# Side-chain swaps in a minibinder against a DinB family protein

Target, a DinB family protein from a Planctomycetota bacterium: MDDRQTIRHFLATLNYRLRGAVRGAPDTFYTYLPSGDCRNAVELLHHINDLLRFVVRAFDKGSMVPVSPREPQAELDTFAKLLKLVDDHVGKTELRGDVNGRQLTLEVLLQGPLADAMTHVGQLAMLRRQSGSPIDYQNFMLADIKPGEFPE

Starting design, a 91-residue minibinder: MTAYEERQLEKYAKGFKVTPDMSPEDVLDQVFRFKYLTGHSPGGVRTKLEEAADRMIAKALQAYLRSLGYTGVDDMSVDELLNLLQEYAAQ

A model of the two together, with the target as the first chain:
Amino acid sequence: MDDRQTIRHFLATLNYRLRGAVRGAPDTFYTYLPSGDCRNAVELLHHINDLLRFVVRAFDKGSMVPVSPREPQAELDTFAKLLKLVDDHVGKTELRGDVNGRQLTLEVLLQGPLADAMTHVGQLAMLRRQSGSPIDYQNFMLADIKPGEFPE
Amino acid sequence: MTAYEERQLEKYAKGFKVTPDMSPEDVLDQVFRFKYLTGHSPGGVRTKLEEAADRMIAKALQAYLRSLGYTGVDDMSVDELLNLLQEYAAQ
Repeated sequence: MDDRQTIRHFLATLNYRLRGAVRGAPDTFYTYLPSGDCRNAVELLHHINDLLRFVVRAFDKGSMVPVSPREPQAELDTFAKLLKLVDDHVGKTELRGDVNGRQLTLEVLLQGPLADAMTHVGQLAMLRRQSGSPIDYQNFMLADIKPGEFPE
Repeated sequence: MTAYEERQLEKYAKGFKVTPDMSPEDVLDQVFRFKYLTGHSPGGVRTKLEEAADRMIAKALQAYLRSLGYTGVDDMSVDELLNLLQEYAAQ
């Protein structure tokens, strides 16, 4: 599996885990605050979308995906759009340029913003339990996750 | 804000520059790059560094949009300012 297909598989994994983290969530999950400084679920979704927008713009600075309102379904709709764009670009678009002297490569985008997004999905899963609505069991290693497929 | 956070903000702010002669695409790149650099929190915490960066972003976007002739931007959030700039760029 080449680097592009490995990252596309990671993107499908990100979707699988994010969808699992929000599936069946009650409204109280999205407003729950474990402390005043911690991001709530909507803030985490918004931040994940900021990370994906950064990635899309790394491939295409002409990208104009609107910043969604801070509402659960709007953030999830924007997530679906941004994830599809990242996947399309990872599959075919060349990267150029740098951020603060670090040359942009697929490895750097995986190391930085994409890994950051996965960390925040883990935070969503923890908030489910802390807010009283834990997610169902998932075995990520055994899940049937395919590049280019983003159900739900 | 801690002394460490102040040093990090100062470090990243050196590269954050928005001027009226920049294209909307370059302004958006500056903003999203700065948001990425200042928005990282491994603990899932909204930091005072991020809040300070958001204020700098709002001020820069307001000034840029005013230079294009927009009014009524002083009360807009960063998200609203970004969407206004993206709408302008799409014309």

The site combined helical target residues, including D50, R53, F54, R57, P113 and D116, with loops around D37–R39, K61–R70 and D98–N100. The binder met it through helix 2, the following loop, and helices 3 and 4. All structures were computed, and every effect described is a prediction rather than a measurement.

Each candidate carried swaps in the binder and was compared with the reference, the best design up to that point.

## E50H and D79I

E50H with D79I ranked about level with the starting design, which remained the reference. In helix 3, histidine gave up E50's salt bridge to target R39. In helix 4, D79 had hydrogen-bonded to target H46, rested against V67 and formed a salt bridge with R70; isoleucine only packed against H46 and V67. New packing elsewhere may have offset the polar losses.

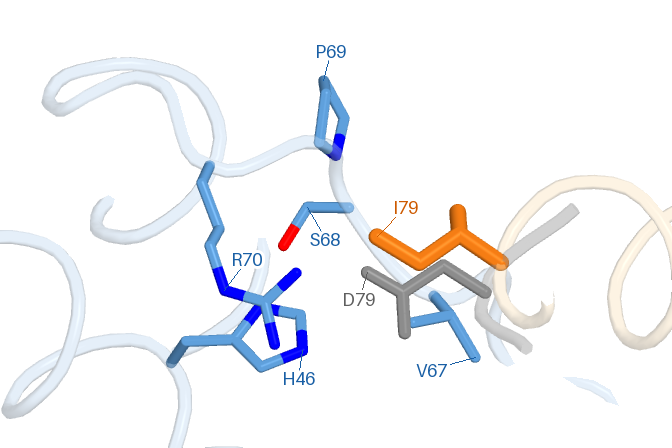
D79I near target H46, V67 and R70, with the old side chain in gray, the new one in orange and target residues in blue. Throughout, dashed lines are the polar contacts of just the one model drawn; the text follows the consensus of the predictions, so the two can differ.

## L28H and D79M

The calculation had no clear preference for L28H and D79M, and neither was kept. Histidine preserved L28's contact from helix 2 to target M64. Methionine traded aspartate's polar bonds for packing against target V67 and P69, again suggesting that a nonpolar side chain could serve here.

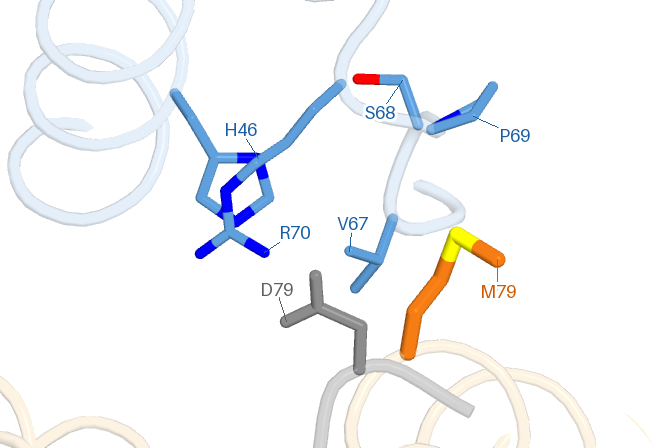
D79M beside target H46, V67, P69 and R70.

## K35T and D79T

K35T with D79T ranked worse. Short and uncharged, threonine could not reproduce the salt bridge from K35 in helix 2 to target D50, while T79 retained only the contact with target V67. Since other candidates had tolerated losing D79's polar bonds, K35 was the likelier source of the cost.

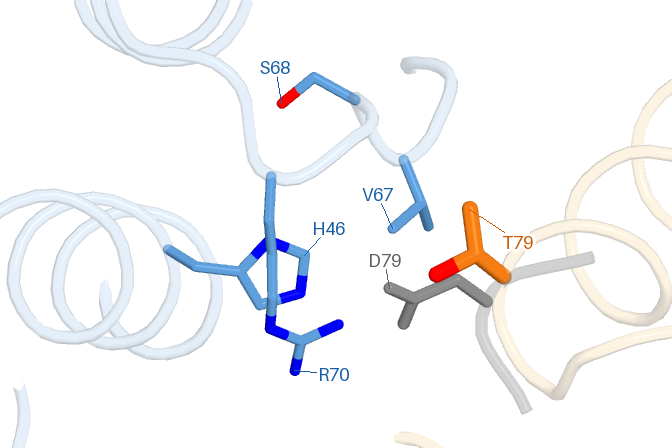
D79T with target H46, V67 and R70.

## D26T and A89I

The pairing of D26T and A89I was disfavored by the calculation. Threonine removed a salt bridge from helix 2 to target K61, and binder R33 now lay near that lysine, a potentially repulsive arrangement. In helix 4, isoleucine touched target M64 just as alanine had, gaining no new partner for its bulk.

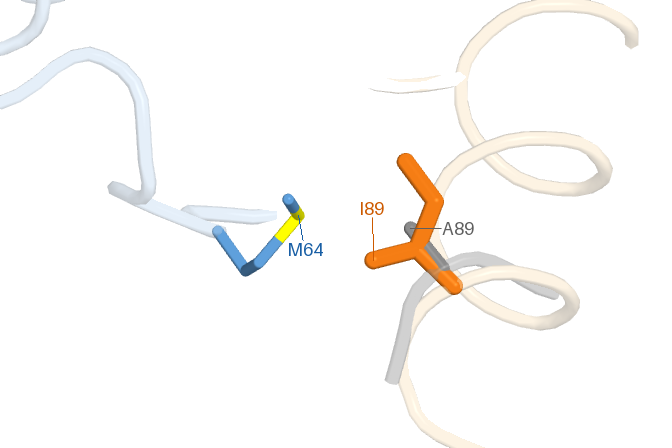
A89I next to target M64.

## G39R and V45Y

G39R and V45Y left the ranking essentially unchanged and were not adopted. At the end of helix 2, glycine's backbone hydrogen bond to target R39 disappeared. The new arginine packed against target H47 but brought its positive charge close to target R39. In the loop, tyrosine lay against target D37 as valine had.

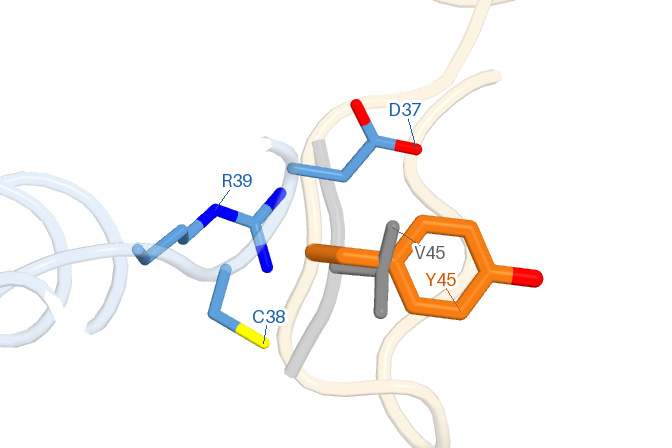
V45Y alongside target D37, C38 and R39.

## L37F and A89V

L37F combined with A89V came out behind in the prediction. Phenylalanine in helix 2 extended leucine's contact with target V99 to N100, and valine stayed against target M64. However, binder K35 lost its salt bridge to target D50. Both that loss and a β-branched residue at 89 had appeared in earlier disfavored candidates, so either might have contributed.

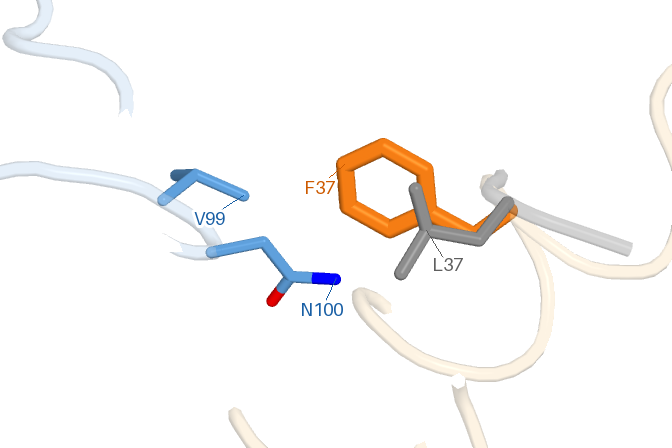
L37F facing target V99 and N100.

## R46Y and D79S

R46Y and D79S together were expected to hurt binding. Tyrosine preserved the loop's backbone hydrogen bond to target D37 but lost arginine's packing and salt bridge with target E43. Serine kept only the contact with target V67. Removing charge pairs at both positions was a plausible cause.

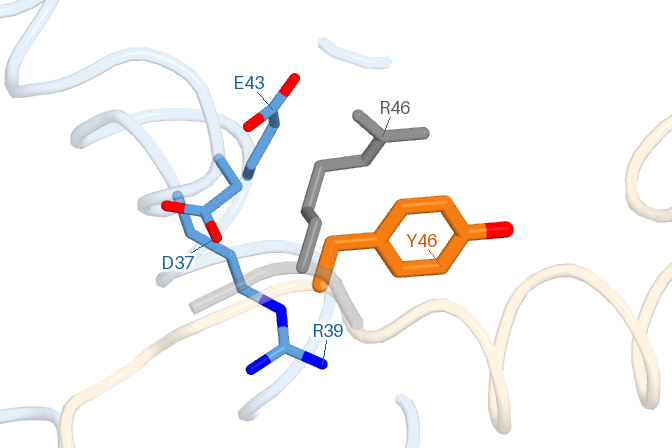
R46Y near target D37, R39 and E43.

## D29G and D79G

The candidate with D29G and D79G ranked below the reference. D29 in helix 2 had rested against target K61, whereas G29 only grazed R57. G79 lost the bonds to target H46 and R70 and scarcely reached V67. Glycine offers no side chain for packing and tends to destabilize helices, and either effect could have mattered.

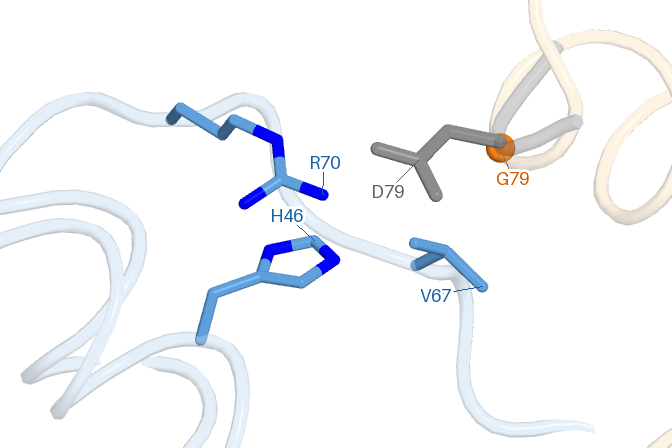
D79G with target H46, V67 and R70.

## F32A and D79H

F32A with D79H was predicted to impair binding. The F32 ring in helix 2 had lain against target R53 and R57, while alanine made only marginal contact with F54 and R57. Histidine shifted position 79 toward target S68 and P69. Binder E25 and L28 also left target M64, suggesting a wider disturbance of the fit.

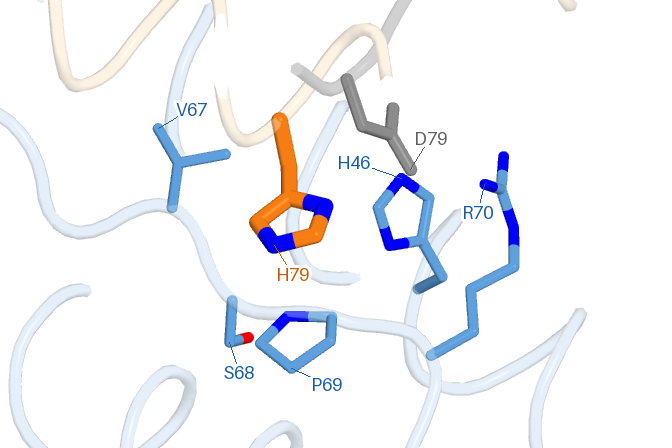
D79H beside target V67, S68, P69 and R70.

## L28Y and Y36M

The prediction placed L28Y with Y36M behind the reference. Y28 kept target M64, reached R57 and hydrogen-bonded to the V65 backbone. In helix 2, Y36 had packed against target L51, F54 and P113 while hydrogen-bonding to D116. Methionine kept F54 and P113 and added G112, but lost L51 and the hydrogen bond. Tyrosine's ring and hydroxyl probably suited this partly nonpolar patch better.

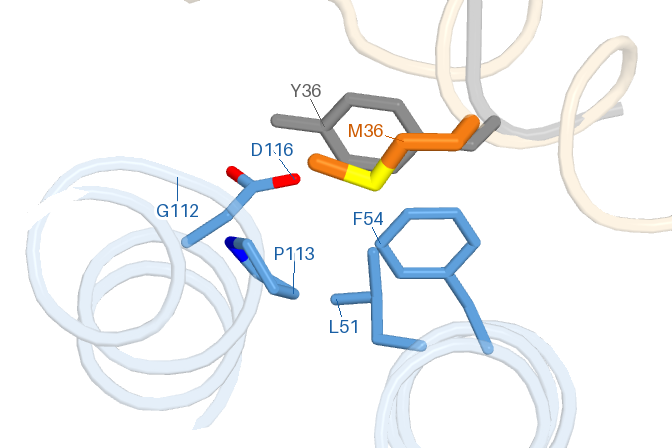
Y36M among target L51, F54, G112, P113 and D116.

## F32Y and D79T

F32Y with D79T made no clear difference, so the starting design remained the reference. Tyrosine preserved the packing against target R53 and R57 and added a hydrogen bond to R53. Threonine again touched only target V67. A gain at 32 might have balanced a loss at 79, or both swaps might have been neutral.

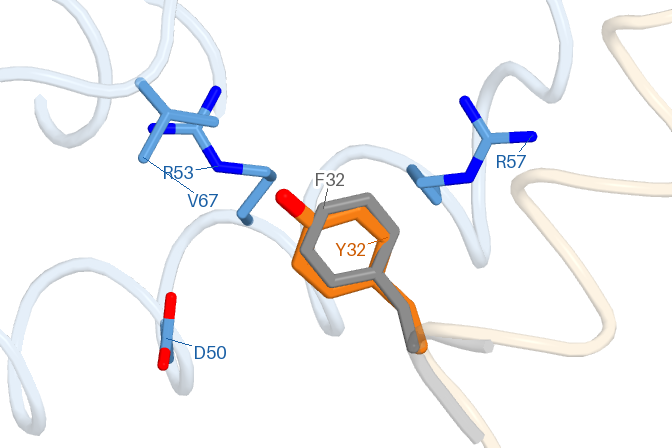
F32Y against target R53 and R57.

## F32Y and R33Q

F32Y with R33Q ranked better and became the reference. Y32 again hydrogen-bonded to target R53. Its neighbor R33 had bonded to the target D98 backbone and touched V99; glutamine gave up that bond but packed against both F54 and V99. Binder D29 also gained a salt bridge to target K61. Removing a positive charge near target R57 and K61 may have helped, although neither swap was tested alone.

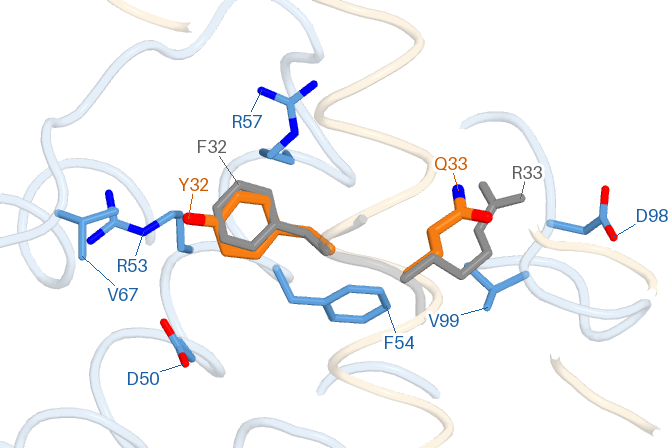
F32Y and R33Q with target R53, F54, R57, D98 and V99.

## D29T and A90Q

Adding D29T and A90Q was predicted to improve binding, and both were carried into a new reference. Threonine exchanged aspartate's packing and salt bridge with target K61 for a hydrogen bond to R57. At the end of helix 4, the longer glutamine reached target M64, where alanine had made no consistent contact. Either could explain the gain, which came even though Y32 lost its hydrogen bond to target R53.

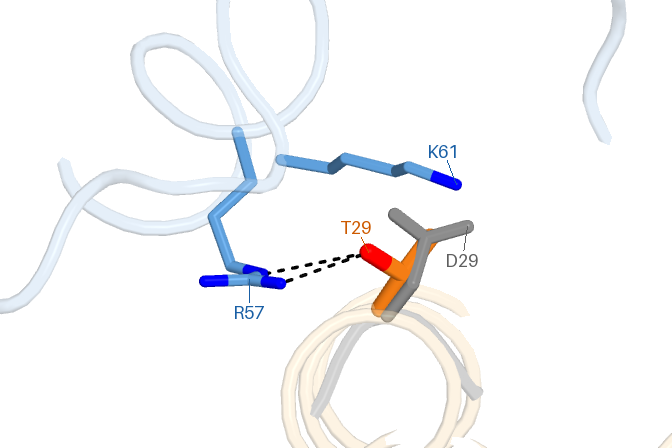
D29T near target R57 and K61.

## E25H and L28K

E25H and L28K were disfavored relative to this new reference. In helix 2, histidine kept E25's backbone hydrogen bond to target R57 and its contact with K61, but touched G62 instead of M64. Lysine also lost leucine's contact with target M64 and put a positive charge beside R57. Repulsion and poorer coverage of M64, which binder A89 left as well, were likely causes.

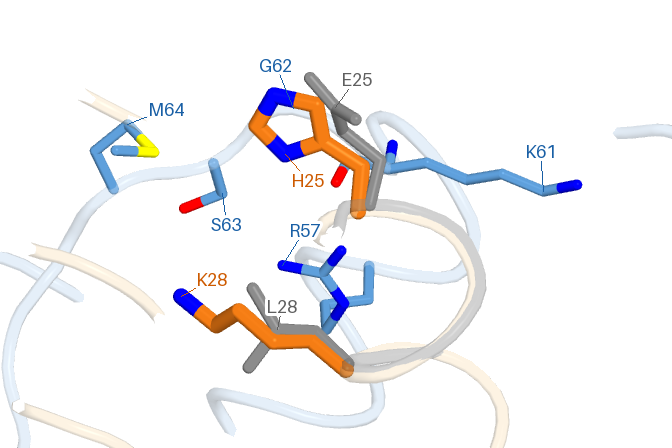
E25H and L28K around target R57, K61, G62 and M64.

## L28I and E80D

With L28I and E80D the ranking held about steady, and the reference was retained. Isoleucine packed against target R57 and M64 as leucine had. Position 80 in helix 4 had no lasting target contact with either acidic side chain.

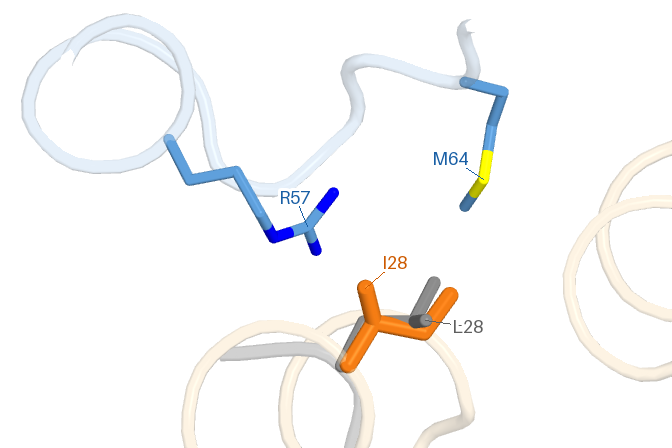
L28I beside target R57 and M64.

## K17I and Q86M

K17I with Q86M came out roughly even and was not taken forward. Loop position 17 stayed clear of the target before and after. In helix 4, methionine kept glutamine's contact with target M64 and replaced its hydrogen bond to the V65 backbone with packing against that residue.

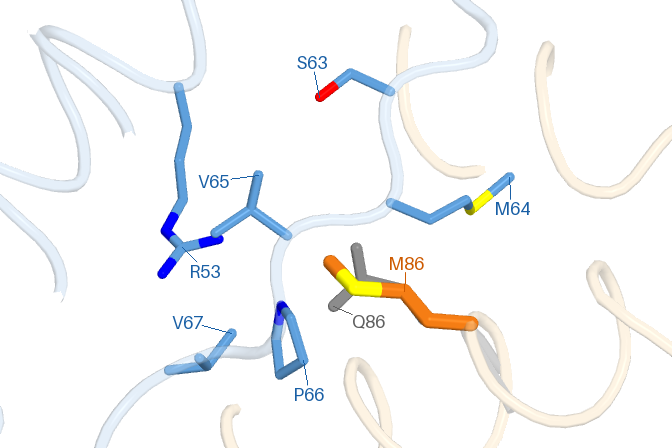
Q86M alongside target M64, V65 and P66.

## Final design and the target's preferences

The best design carried D29T, F32Y, R33Q and A90Q. It ranked better than the start, and its interface was predicted with confidence.

Final sequence: MTAYEERQLEKYAKGFKVTPDMSPEDVLTQVYQFKYLTGHSPGGVRTKLEEAADRMIAKALQAYLRSLGYTGVDDMSVDELLNLLQEYAQQ

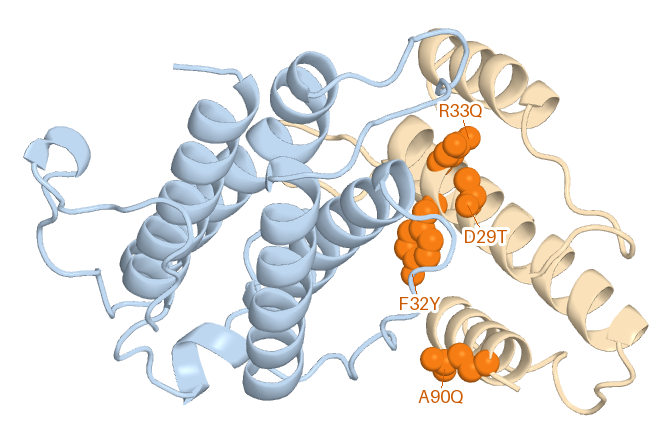
The final complex, with the target in pale blue, the binder in pale orange and side chains that differ from the start as orange spheres.

Because all swaps came in pairs, the preferences at single positions are inferences. The predictions favored an interface centered on helix 2, with an aromatic ring at 32 against target R53 and R57, and tyrosine at 36 spanning target L51, F54, P113 and D116. Neutral polar residues suited 29 and 33. The calculation also favored keeping D26 opposite target K61 and K35 opposite target D50.

Around target M64, the preferred arrangement was leucine or isoleucine at 28, a small alanine at 89 and glutamine at 90, with glutamine or methionine at 86. The binder loop held target D37 and R39 through backbone hydrogen bonds from R46 and G44. Position 79 appeared more permissive, although nothing tested there displaced aspartate.

The predictions argued against lysine at 28 beside target R57, glycines at 29 and 79, a shrunken side chain at 32, tyrosine at 46 and β-branched bulk at 89.